Let's begin with a glutamate. It sits on a helix of our target, an AsnC/Lrp-type ligand-binding domain protein from an unclassified Candidatus Bathyarchaeota, with acidic neighbours, a lysine and a small hydrophobic patch all close by. Facing it is a nanobody of 120 residues. None of these binders has been made or tested, so every structure and outcome is computed rather than measured.

Here is the target: MRAYIFVKTKPATSLRVVDRIKKRVKEVVQADAIYGRFDAVIIIEAPDLDSINEILYKVIEKDPNIIHTETSLVLSS

And here is the starting nanobody: QVQLVESGGGLVQAGGSLRLSCAASGSTISDYSLGWYRQAPGKQREVVATSYSDGRTYYADSVKGRFTISRDNDKNTVDLQMNNLKPEDTADYYCRASGIDDDGTYVPYWGQGTQVTVSS

Computed backbone of the complex, before any changes:
Amino acid sequence: MRAYIFVKTKPATSLRVVDRIKKRVKEVVQADAIYGRFDAVIIIEAPDLDSINEILYKVIEKDPNIIHTETSLVLSS
Amino acid sequence: QVQLVESGGGLVQAGGSLRLSCAASGSTISDYSLGWYRQAPGKQREVVATSYSDGRTYYADSVKGRFTISRDNDKNTVDLQMNNLKPEDTADYYCRASGIDDDGTYVPYWGQGTQVTVSS
């Protein structure tokens, strides 16, 4: 199961957030700082929805520079 | 670091029962989510059952009422009791533990798997 986590960060912190999350979550496939509505995107692959939520709650949402997240699950065929 | 070793797999007739056991070493598992997953040939790996550290459990719809997950934090084990087995339960079964390691990193651990074959 793949999830796209769109992240709003504190000003000028998106690169640090991306770097920190890549180091702290082994299941990160890709993470990028971006411009636009959000400041970063984190792509994770985990075996089920509860594993994705555990990563969100225990790691990503506890990051001191993350203000808000919105998560979209990849539709599989 | 955590190491997981599954046991209890084998050949069983349809309608039979089997108990899988997963022994953890290297760290206590009391704060970890523990689960059983399976993968049949040519299929994606799927969750079978999960025992959360807060005492909640989850079961896939295909196994509800037939399978029971139980954890023993003192023995550092998680077991899967499988009753009324069906040929479609034939798969490699994997133990998974996940949580925050000592260095603050979220890490999943997997066992090597145990084969379950259910014959008709």
């Amino acid at each position: 199961m793949r999830a796209y986590i769109f992240v709003k960060t504190k000003p000028a912190t998106s690169l640090r957030v991306v770097d920190r999350i890549k180091k702290r979550v082994k299941e990160v496939v890709q993470a990028d700082a971006i411009y636009g509505r959000f400041d970063a995107v984190i792509i994770i692959e985990a075996p089920d929805l509860d594993s994705i939520n555990e990563i969100l709650y225990k790691v990503i949402e506890k990051d001191p520079n993350i203000i808000h997240t919105e998560t979209s699950l990849v539709l599989s065929s | 670091q955590v190491q997981l070793v599954e046991s209890g797999g084998g050949l069983v007739q349809a309608g039979g029962s089997l108990r899988l056991s997963c022994a953890a070493s290297g760290s206590t598992i009391s704060d970890y989510s523990l689960g059983w997953y399976r993968q049949a040939p040519g299929k994606q790996r799927e969750v079978v059952a999960t025992s959360y550290s807060d005492g909640r459990t989850y079961y896939a719809d295909s196994v509800k009422g037939r399978f029971t997950i139980s954890r023993d934090n003192d023995k550092n084990t998680v077991d899967l009791q499988m009753n009324n087995l069906k040929p479609e339960d034939t798969a490699d079964y994997y133990c998974r533990a996940s949580g925050i390691d000592d260095d603050g990193t979220y890490v999943p651990y997997w066992g090597q798997g145990t084969q379950v074959t259910v014959s008709s």

We number straight along each chain, with no antibody scheme, and our glutamate is target E54. Binder S33, S98 and Y106 all start out hydrogen-bonded to it. Nearby, the binder's framework residues Y37, V47 and W110 cover the target loop at P47 and D48. Each mutant is built on the best design so far.

## Mutant 1: V107W

Binder V107, in CDR3, only grazes target K26, and we swap it for tryptophan. The swap is predicted to destabilize the complex, so we keep the starting design. The mutant has no reliable bound pose, leaving us to guess that so large a ring fits poorly here.

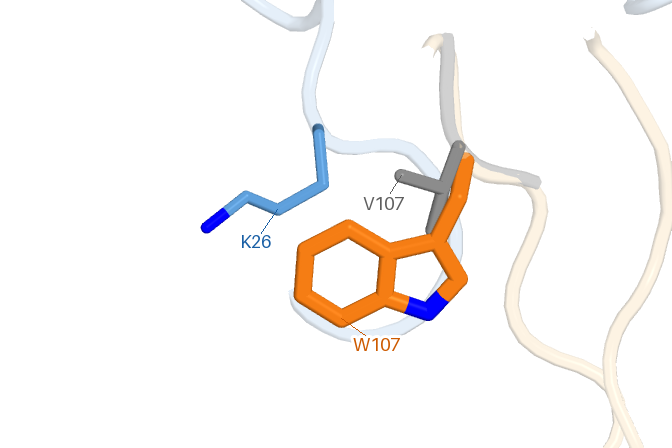
V107W beside target K26, with the old side chain in gray, the new one in orange and the target in blue. The close-ups each come from a single predicted structure, whose polar contacts are dashed; the text counts only contacts that most of the models share.

## Mutant 2: I29V

I29V trims a CDR1 side chain that has no lasting contact with the target. In predicted binding, this is neither a gain nor a loss, and we leave it behind. Valine stays clear of the target too, which probably explains the indifference.

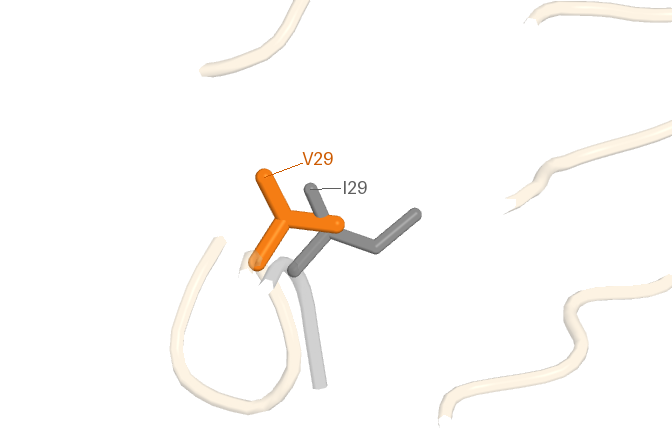
I29V, with no target residue near enough to draw.

## Mutant 3: Y106D and P108Y

Now we pair Y106D with P108Y in CDR3. Binder Y106 makes backbone hydrogen bonds with target R24 and K26, bonds to E54, and lies against E54, I55 and V59. Binder P108 rests on target E27.

This mutant is predicted to bind less strongly, and we drop it. No convincing pose emerges. Replacing an aromatic ring with a negative charge near E54 is a plausible cause, but we can't separate the swaps.

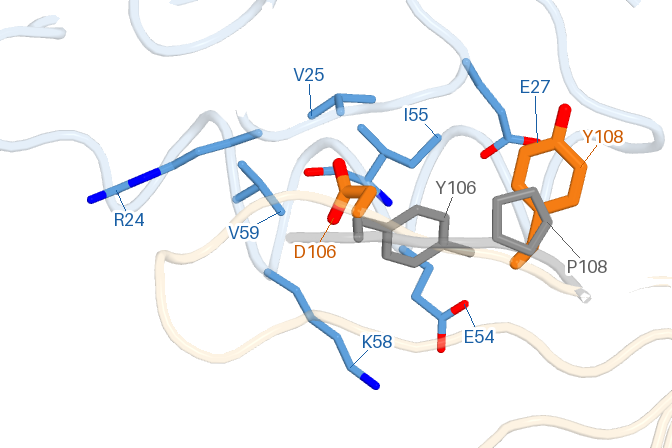
Y106D and P108Y laid onto the earlier pose, among target residues including R24, E27, E54, I55 and V59.

## Mutant 4: T105L

Binder T105, in CDR3, leans on target R24, and here it becomes leucine. The prediction marks T105L as affinity-lowering, so threonine stays. We get no trustworthy contacts, but a small polar residue may suit the arginine's surroundings better than a longer, greasy one.

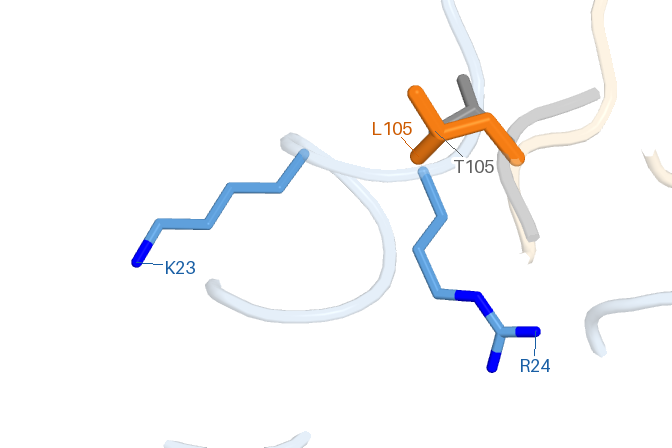
T105L beside target K23 and R24.

## Mutant 5: D31W and T105Y

T105Y puts tyrosine at that same contact with R24, while D31W replaces a CDR1 aspartate that brushes target K58. Together they destabilize the modelled complex, and neither is kept. The pose is again uncertain. Both larger residues at 105 fit the idea of limited room, although the tryptophan could be responsible here.

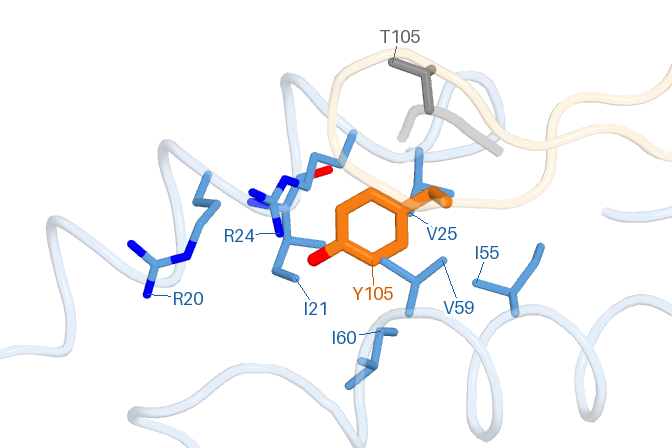
T105Y laid onto the earlier pose, near target residues including R20, I21, R24 and V25.

## Mutant 6: S33E

Binder S33, in CDR1, hydrogen-bonds to target E54, and we make it a glutamate. For predicted binding, S33E is a step backward, so we stay with the start. There is no dependable pose to inspect, but the likely trouble is one carboxylate facing another.

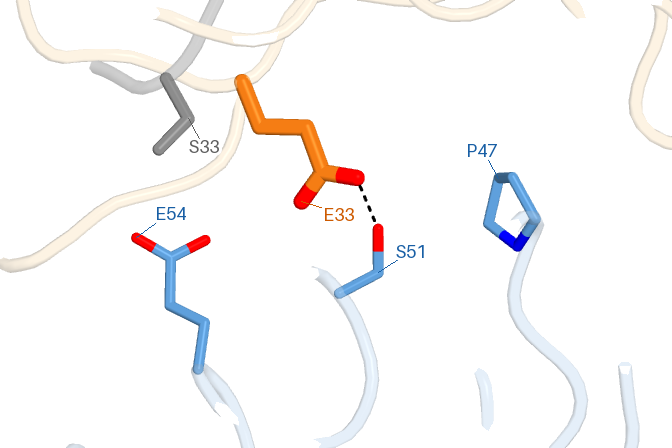
S33E with target P47, S51 and E54.

## Mutant 7: Y52P and I100V

Y52P replaces a CDR2 tyrosine that lies against target D50 and hydrogen-bonds to it. I100V shortens a CDR3 residue that just reaches target V59. This mutant is expected to bind far more strongly, and it becomes the best design so far.

The new side chains touch very little: P52 skims target D50 and E54, and V100 skims K58 and V59. But look around them. Binder T50 now hydrogen-bonds to target D50, and the backbone of binder D31 to K58. Binder S33, S98 and Y106 lose their hydrogen bonds to E54, though S33 now nestles against it. Perhaps removing the tyrosine lets the loops settle differently, but this pair alone can't assign the credit.

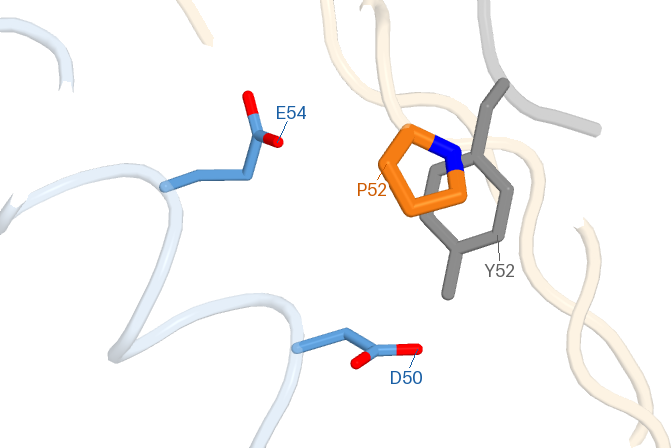
Y52P beside target D50 and E54.

## Mutant 8: S33K and R96K

S33K changes the serine resting on target E54. R96K changes a CDR3 arginine that forms a salt bridge with target E27, lies on P47 and hydrogen-bonds to S51. The pair is computed to be strongly affinity-lowering, and we discard it.

A lysine near E54 sounds attractive, yet no clear pose results. Position 33 may need a small residue, since both long replacements accompany losses. Lysine at 96 may also be unable to match the reach of arginine's broad, flat tip.

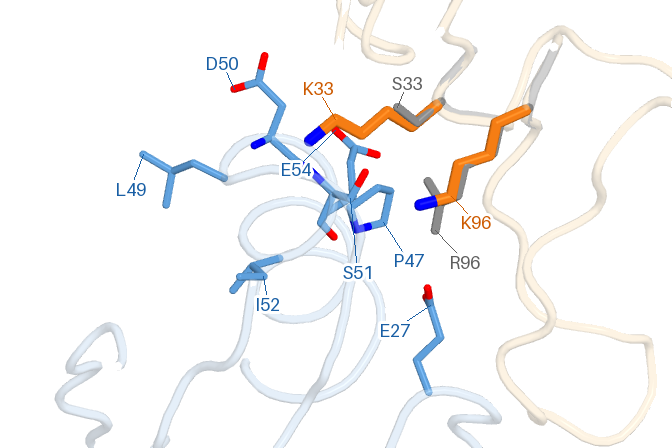
S33K and R96K laid onto the earlier pose, with target residues including E27, P47, S51 and E54.

## Mutant 9: R56P and S98N

R56P alters a CDR2 residue with no regular target partner, and S98N a CDR3 serine that now grazes target K58. The swaps are predicted to destabilize the complex greatly, so neither goes forward.

P56 remains out of contact, and N98 lightly touches target S51 and E54. Elsewhere, binder D31 loses its bond to K58, and binder D54 comes close to target E54. That meeting of like charges could be costly, perhaps because proline reshapes CDR2, though either swap may contribute.

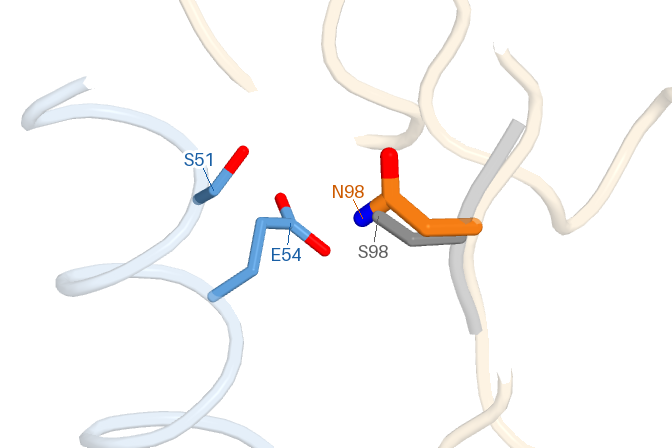
S98N beside target S51 and E54.

## Mutant 10: S30R

S30R adds a positive charge in CDR1, where the serine has no persistent target contact. Modelled binding is neither better nor worse, and we keep serine. The arginine finds no partner either, so its charge seems to go unused.

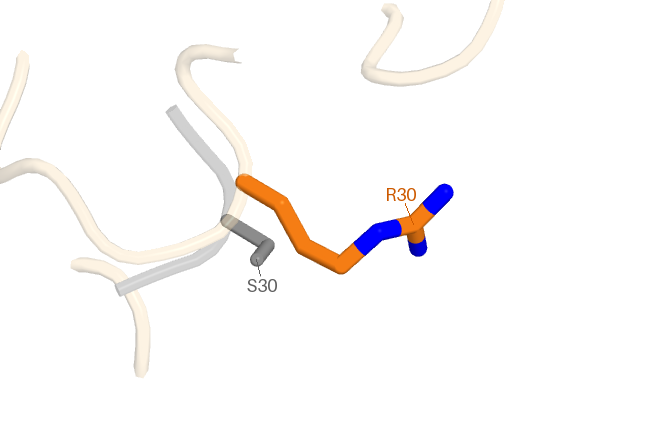
S30R, with no target residue within drawing range.

## Mutant 11: T28S

T28S removes a methyl group from another CDR1 residue off the interface. The mutant is expected to bind about as strongly, and we don't adopt it. Serine also makes no stable contact, suggesting that this stretch matters little to recognition.

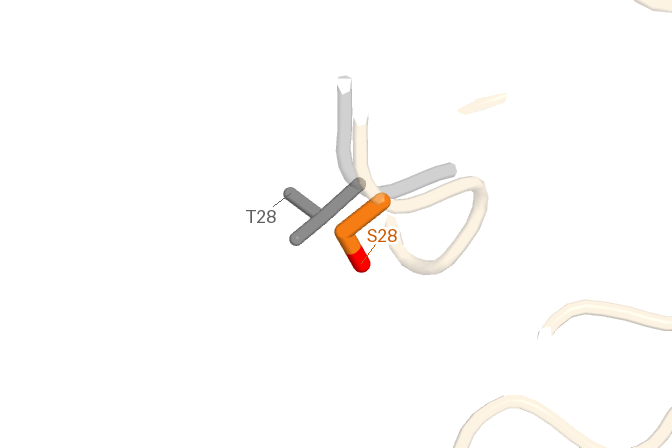
T28S, with no target residue close enough to show.

## Mutant 12: P108A

We return to binder P108, resting on target E27, and try alanine. P108A is predicted to be affinity-enhancing, and we carry it forward.

Alanine only brushes target K26 and E27, but binder S98 regains its hydrogen bond to E54, and V100 now presses against K58 and V59. In exchange, the binder loses R96's salt bridge to E27, D31's backbone bond to K58 and S33's packing on E54. A small residue without proline's constraint may let CDR3 settle against the helix, as the bulky tyrosine tried earlier might not.

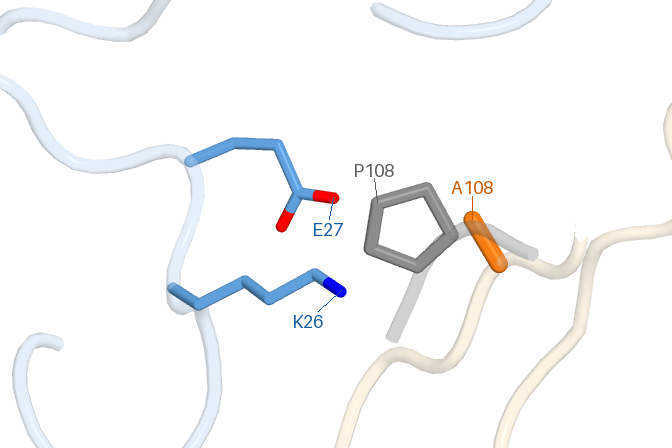
P108A beside target K26 and E27.

## Mutant 13: S53D and T57I

Both S53D and T57I are in CDR2, where S53 just reaches target K58 and T57 has no consistent contact. Together they stabilize the modelled complex, and both join the best design so far. Binder D53 forms a salt bridge with K58, while I57 stays off the target. The charge pair is the likelier explanation, although we never see it on its own.

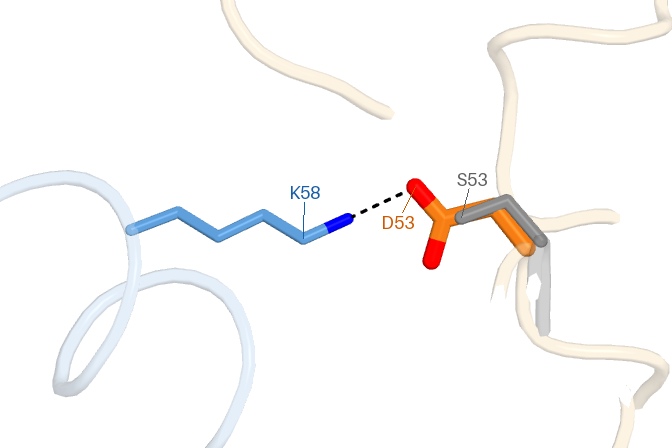
S53D with target K58.

## Mutant 14: Y58N and Y106W

Y58N replaces a CDR2 tyrosine that grazes target D50. Y106W enlarges the CDR3 tyrosine, which by now bonds to the backbone of target R24, lies against E27, E54 and I55, and again hydrogen-bonds to E54. In predicted binding this is a large step backward, so both tyrosines stay.

Binder N58 gains a hydrogen bond to D50. W106 keeps the backbone bond, contacts V25, E54, I55 and V59, and hydrogen-bonds to E27 instead of E54. These contacts don't readily explain so large a loss, though the missing tyrosine hydroxyl at 106 may matter.

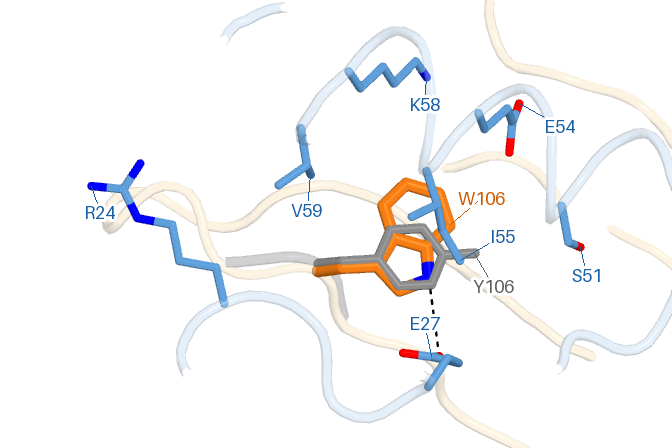
Y106W among target residues including R24, E27, E54, I55 and V59.

## Mutant 15: P52Y

Binder P52 only skims target D50, and P52Y restores the original tyrosine. This mutant is predicted to bind far less strongly, so proline stays.

Tyrosine recovers its packing and hydrogen bond with target D50, while binder T50 loses its own bond to that aspartate. This time position 52 is isolated, and proline is clearly preferred in this background. We can infer that the ring gets in the way of a better arrangement of CDR2.

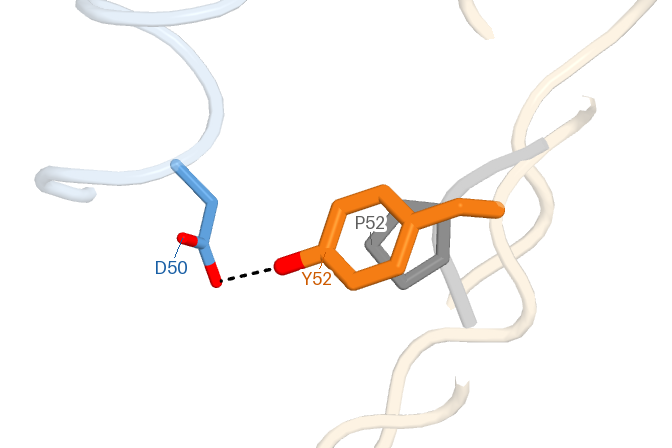
P52Y beside target D50.

## Mutant 16: Y58F and Y106R

Y58F takes the hydroxyl off the binder tyrosine near target D50. Y106R replaces the one that engages target R24, E27, E54 and I55. The pair is computed to be sharply affinity-lowering, and we set it aside.

No reliable pose is found. Arginine might complement the nearby acids, but it probably can't reproduce the ring's fit against I55. Again, we can't exclude a cost at binder position 58.

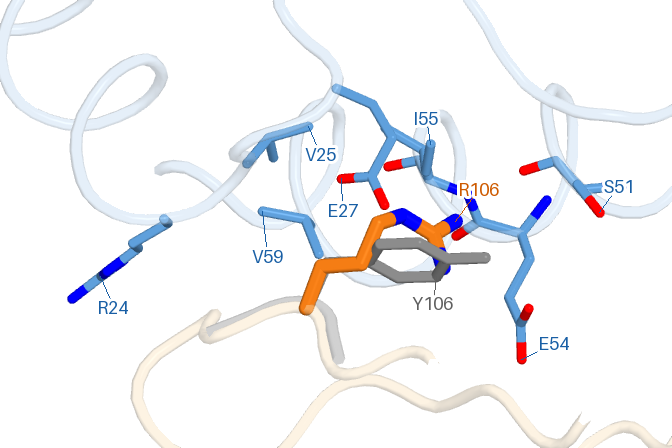
Y106R laid onto the earlier pose, with target residues including R24, E27, E54 and I55.

## What this target asks for

The best design overall is mutant 13, which carries Y52P, S53D, T57I, I100V and P108A. It is predicted to bind far better than the start, with a confidently modelled interface.

Here is its sequence: QVQLVESGGGLVQAGGSLRLSCAASGSTISDYSLGWYRQAPGKQREVVATSPDDGRIYYADSVKGRFTISRDNDKNTVDLQMNNLKPEDTADYYCRASGVDDDGTYVAYWGQGTQVTVSS

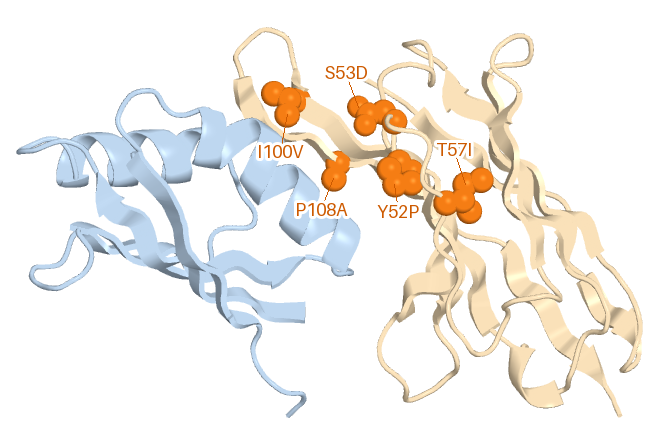
The whole final complex, with the target in pale blue, the binder in pale orange and the side chains that differ from the start as orange spheres.

So what do the predictions favor? Around target E54, they favor neutral hydroxyl groups, supplied by binder S33, S98 and Y106. That tyrosine also covers target I55 and holds the backbone of R24. Every mutant replacing it fares worse, though always with a second swap alongside.

At target P47 and D48, the models retain a hydrophobic platform of binder Y37, V47 and W110, with R96 lying on P47 and bonding to S51. Target D50 is best met by binder T50, with proline at 52. Target K58 appears to suit an acid at binder 53 and a compact hydrophobic residue at 100. In CDR3, the predictions also favor threonine at 105, valine at 107 and alanine at 108.

They argue against extra bulk at 105 and 107, long charged side chains at 33, and acids brought close to target E54, while the swaps at binder 28 to 30 offer nothing. Finally, they favor judging a side chain by the whole interface: at both 52 and 108, the residue that touches the target less gives the better predicted binder.